Q: The target is a hemerythrin domain-containing protein from Sedimenticola: MQRNQYLRNLSSEHHQALALARDIKKACSTNEQQDALIKRVEAIFVAELLPHFDIEEQTILPALKRVGETSLVTKTLQDHAHLKKLAKSLAEPGSLVAFSSALKEHVRFEERTLFEVCQSVLTDDELATIDSLHRQSER

The starting binder is a nanobody: QVQLQESGGGLVQPGGSLRLSCAASGSDIEDIDMGWYRQPPGKQREWVATIYDSGGTFYADSVKGRFAISRDNAKNTVYLQMNDLKPEDTAVYYCNAWVGDEASWGQGTQVTVSS

Backbone model:
Amino acid sequence: MQRNQYLRNLSSEHHQALALARDIKKACSTNEQQDALIKRVEAIFVAELLPHFDIEEQTILPALKRVGETSLVTKTLQDHAHLKKLAKSLAEPGSLVAFSSALKEHVRFEERTLFEVCQSVLTDDELATIDSLHRQSER
Amino acid sequence: QVQLQESGGGLVQPGGSLRLSCAASGSDIEDIDMGWYRQPPGKQREWVATIYDSGGTFYADSVKGRFAISRDNAKNTVYLQMNDLKPEDTAVYYCNAWVGDEASWGQGTQVTVSS
Repeated sequence: MQRNQYLRNLSSEHHQALALARDIKKACSTNEQQDALIKRVEAIFVAELLPHFDIEEQTILPALKRVGETSLVTKTLQDHAHLKKLAKSLAEPGSLVAFSSALKEHVRFEERTLFEVCQSVLTDDELATIDSLHRQSER
Repeated sequence: QVQLQESGGGLVQPGGSLRLSCAASGSDIEDIDMGWYRQPPGKQREWVATIYDSGGTFYADSVKGRFAISRDNAKNTVYLQMNDLKPEDTAVYYCNAWVGDEASWGQGTQVTVSS
């Protein structure tokens, strides 16, 4: 089944996040100099991942809470908080690998569980509103 | 593509147990995220449980502690063990599997919890 048109832009950001997770894992396995990698990951986290989390927390999560999907809301918030914590400590041993793994798992949760539920329980008007707010935020 | 066949549904009394099976063919399930959904009578389909390719599991609040999702790679089958069943669990249960960006769905199996 195709991704709902109003979630496609957020799903595109998920594909970019999965690519980042793969790049981190690959760089760690080749003993690449990690100072430059850490700075890259921190920059991408601030510029791309944090705004992505903000839109989900401002649009998708309130809509899901309204329809009683509290477990999905809690899981999403916990994952976002965990990724924010890891992003503050990327220089610690094992933290880059932990961040990569947590990011991959979180994105797959959103694509394969959270967004499937959104498409099932939210109306087209609600989904269109989420997309509209996301587009406004990218300015 | 992956084809999915659910089985194990039936009529059960409140407090009873059932084990649903989702047999996959056309691909191995070892590296695939799979899940269970249900559609109660007259309601929209709702998520029940997920098992990720990593082996991690996650459950809807309404079933947490009562249901368990598991995978048997040798039989290419995902299970949903349902304990302490309630009338509210009455639904058609569907499994799905993710290959890349596409989900495959089974045809469903009916679970009815009634005295």

How does it sit on the target?

A: All structures and binding effects here are computed, so experiments might show something different. Numbering runs sequentially along each chain, not by an antibody scheme.

The nanobody covers a largely helical surface. Its Asp33 and Asp53 form salt bridges with target Arg112 and Arg108, respectively. In CDR2, Tyr52 and Phe58 rest against target Phe109, while framework Trp47 covers target Leu72, Thr113 and Val117. In CDR3, Trp98 lies against target Arg112 and Glu116. This design is the parent until a variant beats it.

Q: The first step combines Y52W, D53T and A103R. Better, worse or a tie?

A: Predicted to be far worse. In the parent, Tyr52 touches target Phe109 and Asp53 pairs with target Arg108. The variant cannot be placed reliably, so its contacts cannot reveal which substitution is responsible.

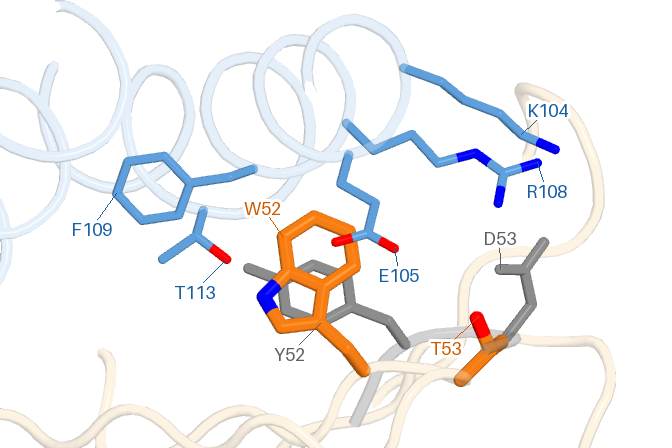
Y52W and D53T near target Arg108 and Phe109, with old side chains gray, new ones orange and target residues blue. Dashes in these pictures mark polar contacts in a single prediction; the discussion ignores those that don't recur across predictions.

Q: Do Y52W, E102D and A103R make the binder stick better?

A: No, predicted binding is much worse, with no dependable pose. Binder Glu102 and Ala103 have no steady contacts to lose, which casts suspicion on the larger ring at 52 without isolating it.

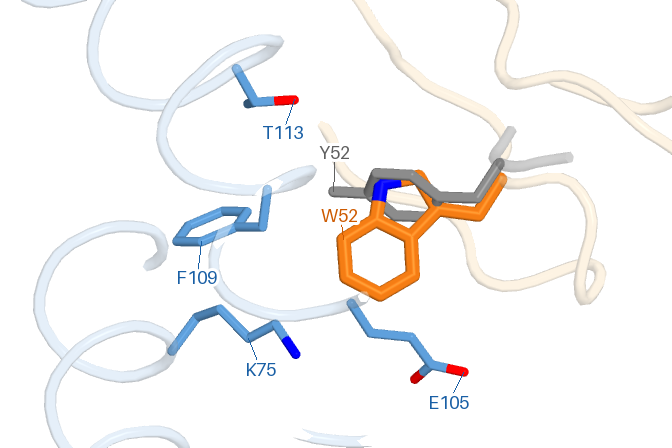
Y52W beside target Lys75, Phe109 and Thr113.

Q: With Y52W, W98Y and A103R, should we expect improvement?

A: No, expect a steep decline. Two contacting rings change together, one against target Phe109 and one against Arg112 and Glu116, and no clear arrangement emerges for their replacements.

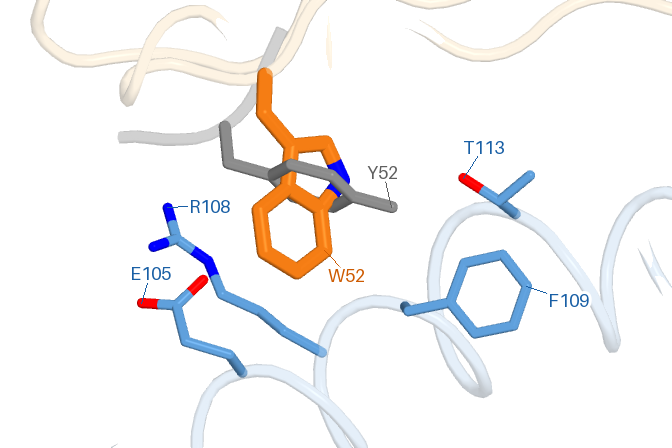
Y52W near target Arg108, Phe109 and Thr113.

Q: Can a variant with F58L and A103P out-bind the parent?

A: Yes, it is predicted to, and it becomes the parent. The smaller Leu58 keeps target Lys75 and Phe109 but releases Ser71 and Leu72. Pro103, like alanine, makes no steady contact. Binder Asp61 gains a hydrogen bond to the backbone of target Thr70, though the contacts do not clearly explain the improvement.

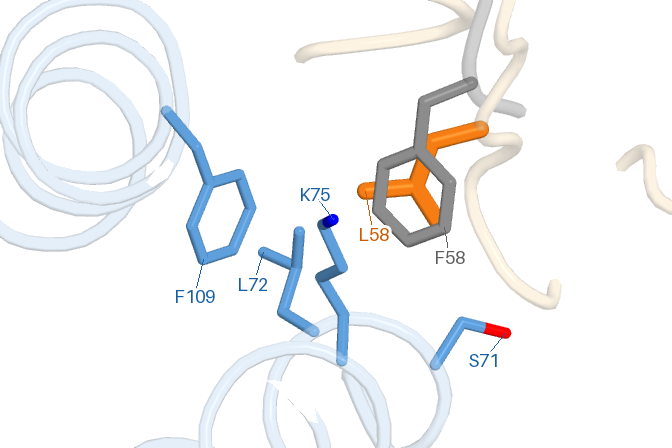
F58L among target Ser71, Leu72, Lys75 and Phe109.

Q: Is it fair to say that adding Y52F, D53T and P103R outperforms the parent?

A: It is, by prediction, and all three carry forward. Phe52 lacks the hydroxyl that bonded to target Thr113, but keeps Phe109 and adds Lys75. Thr53 gives up the salt bridge to target Arg108, while Arg103 makes one with target Glu116, plausibly compensating. D53T and Arg103 are thus tolerable here, pointing toward Trp52 in the earlier failures.

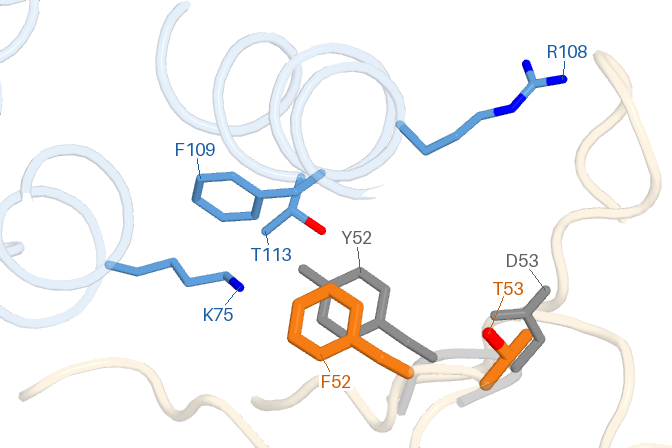
Y52F and D53T with target Lys75, Arg108, Phe109 and Thr113.

Q: How would you tag D101W with R103K: better, worse or tied?

A: Better in the predictions, making this the parent. Binder Asp101 has no steady contact beforehand, whereas Trp101 spreads over target Met1, His15, Leu18 and Glu111. Lys103 preserves the salt bridge to target Glu116. The added packing may help, but neither substitution is tested alone.

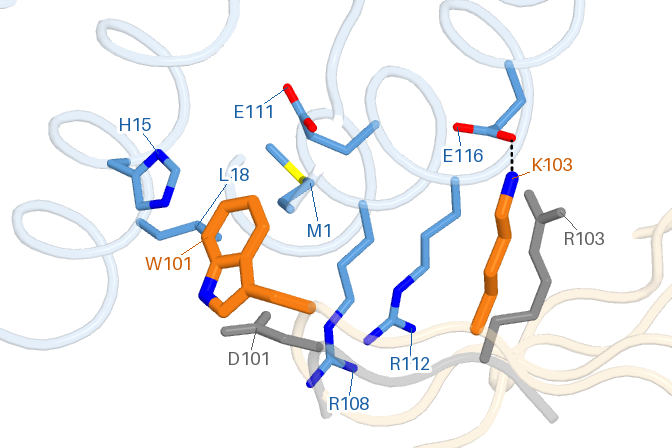
D101W and R103K with target Met1, His15, Leu18, Glu111 and Glu116.

Q: Do L58F and W98Y tighten binding?

A: No, modelled binding is far worse and the pose becomes uncertain. Phe58 is already accommodated in the starting design, so W98Y is the likelier cause. Tyrosine may be unable to reproduce tryptophan's broad packing and its hydrogen bond to the backbone of target Arg112.

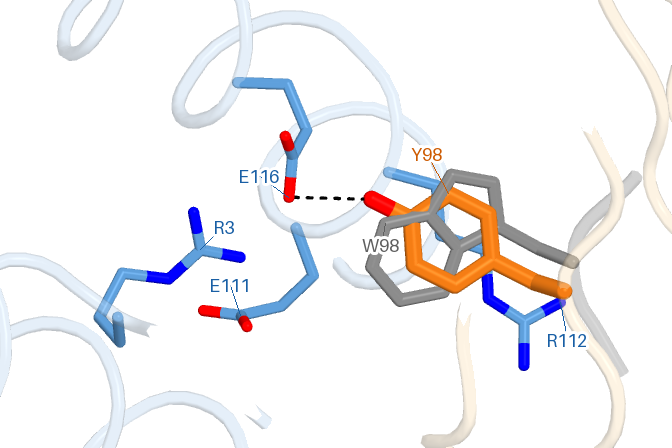
W98Y beside target Glu111, Arg112 and Glu116.

Q: Should we expect a gain from D31S, Y59E and G100T?

A: No, expect a decline. Neutral Ser31 loses aspartate's salt bridge to target Arg108, and binder Thr50 loses its hydrogen bond to target Thr113. Either loss could contribute. Glu59 and Thr100 keep their bonds to target Ser71 and Arg112, which use the binder's backbone.

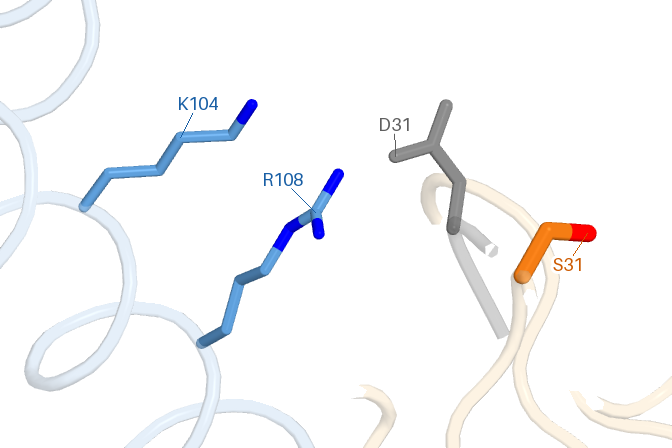
D31S near target Lys104 and Arg108.

Q: Can D31H with L58M beat the parent?

A: No, it is predicted to fall far short. His31 loses the bridge to target Arg108. Met58 adds contact with target Leu72, but binder Phe52 leaves target Lys75 and binder Tyr59 loses its bond to target Ser71. Both replacements of Asp31 accompany declines, suggesting that its charge matters in this parent.

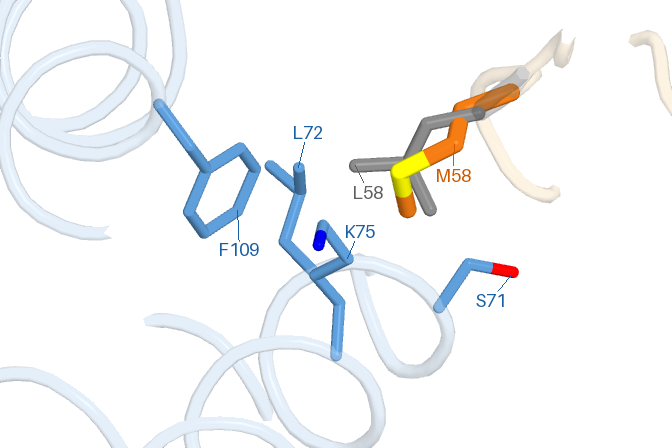
L58M among target Ser71, Leu72, Lys75 and Phe109.

Q: Would it be accurate to say that T50I, L58F and W101D outperform the parent?

A: Yes, as modelled, and this becomes the parent. Ile50 trades a hydrogen bond to target Thr113 for nonpolar contact with Arg112 and Thr113. Phe58 leaves target Ser71 and adds Leu72 and Thr113. Asp101 gives up tryptophan's packing for a hydrogen bond to target His15, while binder Tyr37 and Trp47 pick up target Glu116. Closer packing around Thr113 may outweigh the losses, though the credit belongs to the combination.

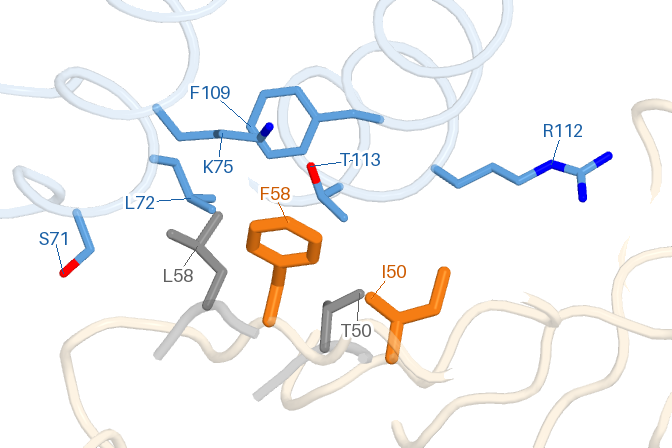
L58F and T50I with target Leu72, Phe109, Arg112 and Thr113.

Q: Is W98Y with K103R better, worse or level?

A: Far worse by prediction, with no trustworthy placement. Both lysine and arginine at binder position 103 can pair with target Glu116, so shrinking the ring that covers target Arg112 and Glu116 seems the likelier problem.

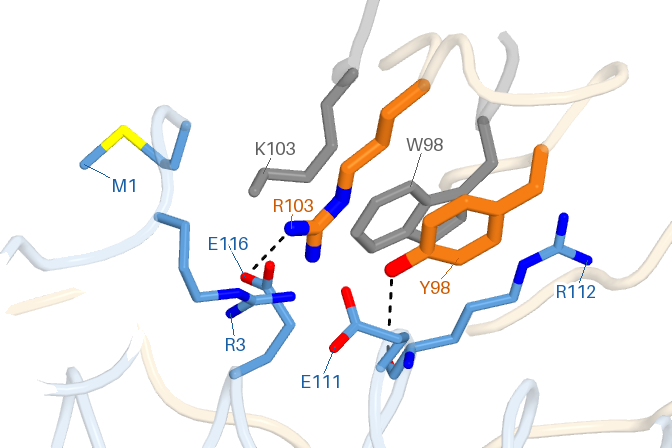
W98Y and K103R near target Arg112 and Glu116.

Q: Do F52W, W98Y and K103R give a better grip?

A: No, computed binding is much poorer. The parent's Phe52 now lies against target Arg108, Arg112 and Thr113, and its Trp98 also touches Arg112. Changing both rings may disturb that shared packing, but there is no reliable pose to inspect.

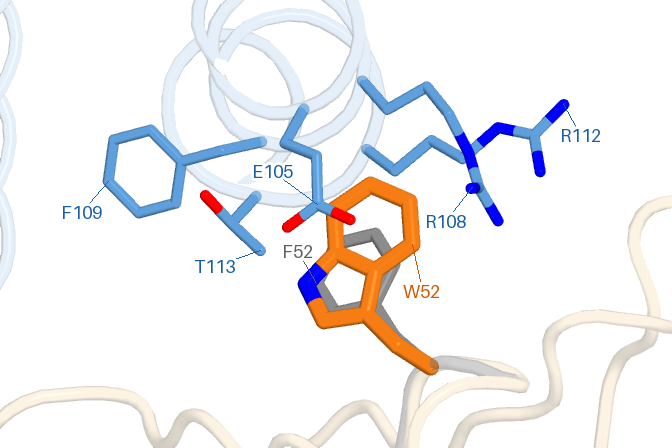
F52W, laid onto the parent's pose, near target Arg108, Arg112 and Thr113.

Q: If we introduce only F52W and W98Y, should binding improve?

A: No, expect a large drop and another unresolved pose. Keeping binder Lys103, the partner of target Glu116, does not rescue the two ring substitutions.

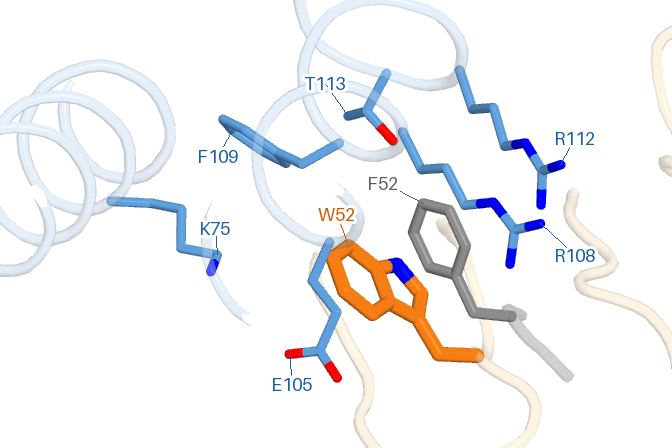
F52W with target Arg108, Phe109, Arg112 and Thr113.

Q: Could D33K with F58W out-bind the parent?

A: No, it trails badly in the predictions and finds no settled position. Binder Asp33 bridges target Arg108 and Arg112, so lysine would probably turn attraction into repulsion. Trp58 might also crowd target Leu72 and Phe109. The two effects cannot be separated.

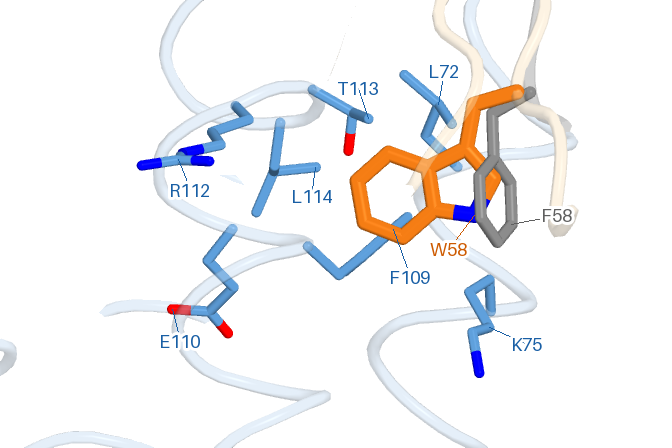
F58W, laid onto the parent's pose, near target Leu72, Lys75 and Phe109.

Q: Is it true that I32Y, F52W and K103R together surpass the parent?

A: No, the variant is predicted to underperform greatly, and its contacts are uncertain. Binder Ile32 has no steady target contact, though replacing it could affect its loop. Trp98 is intact here, which again implicates Trp52.

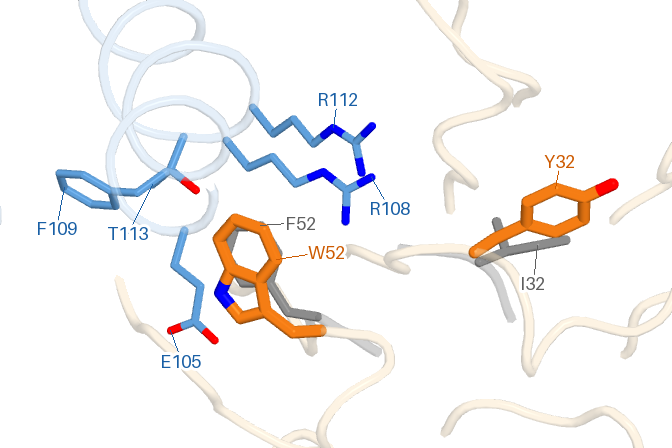
F52W and I32Y near target Glu105, Arg108 and Phe109.

Q: Which label fits F52W, W98Y and E102D: better, worse or tie?

A: Worse, by a wide predicted margin. Binder Glu102 has no steady partner on the target, and shortening it does not restore a credible pose when both rings change.

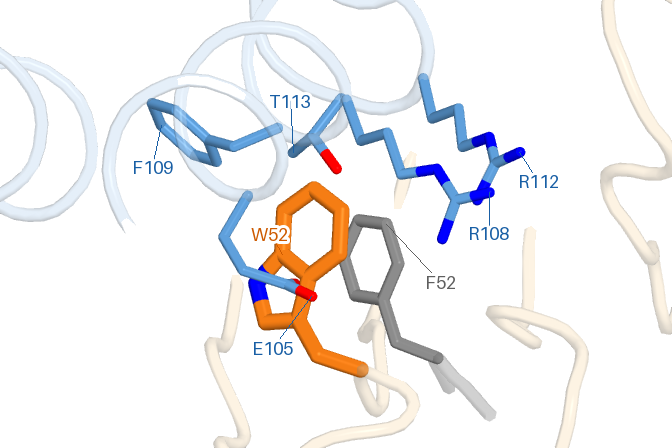
F52W beside target Arg108, Phe109 and Arg112.

Q: Do F52W, T57A and K103R help the binder hold on?

A: No, expected binding is far worse, again without a dependable placement. Binder Thr57 makes no steady target contact and Arg103 keeps the positive charge, leaving excess bulk at 52 as the most plausible explanation.

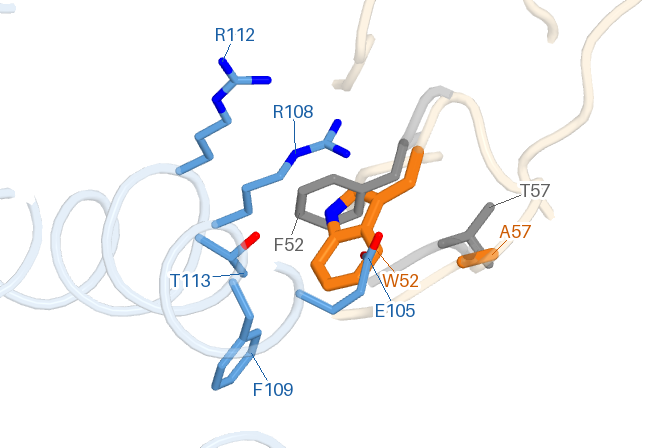
F52W and T57A near target Phe109, Arg112 and Thr113.

Q: Which design comes out best overall?

A: The one formed by the T50I, L58F and W101D step, which is predicted to bind far better than the start. Binder positions 58 and 101 return to their original residues, so its net substitutions are T50I, Y52F, D53T and A103K.

Its sequence is: QVQLQESGGGLVQPGGSLRLSCAASGSDIEDIDMGWYRQPPGKQREWVAIIFTSGGTFYADSVKGRFAISRDNAKNTVYLQMNDLKPEDTAVYYCNAWVGDEKSWGQGTQVTVSS

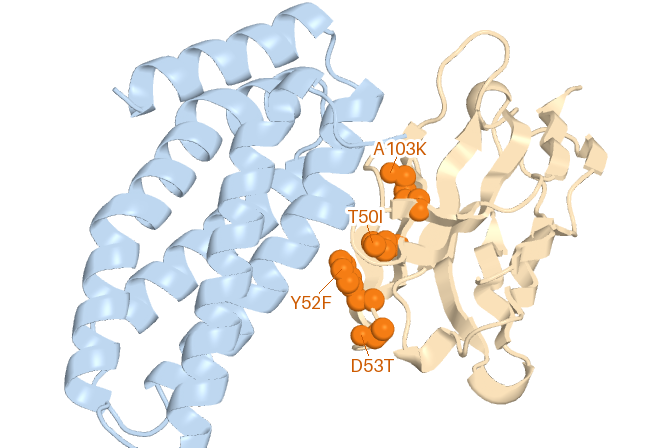
The whole final complex, with the target pale blue, the binder pale orange and side chains that differ from the start as orange spheres.

Q: What does this target want from a binder?

A: The predictions favor snug packing around target Phe109, Arg112 and Thr113, bordered by complementary charges. On the binder, that means nonpolar Ile50, phenylalanines at 52 and 58, and broad tryptophan rings at 47 and 98. Position 58 depends on context, since leucine also appears in improved designs.

They also favor an acid at binder position 33 facing target Arg108 and Arg112, and a base at 103 facing target Glu116. Around the edge, binder Asp61 hydrogen-bonds to target Thr70 and Ser71, and binder Asp101 to target His15.

They disfavor tryptophan at 52 and tyrosine at 98, as every variant carrying either fares far worse. On thinner evidence, they also disfavor removing the binder's negative charge at 31 or reversing it at 33. Because all substitutions come in combinations, each of these preferences remains an inference.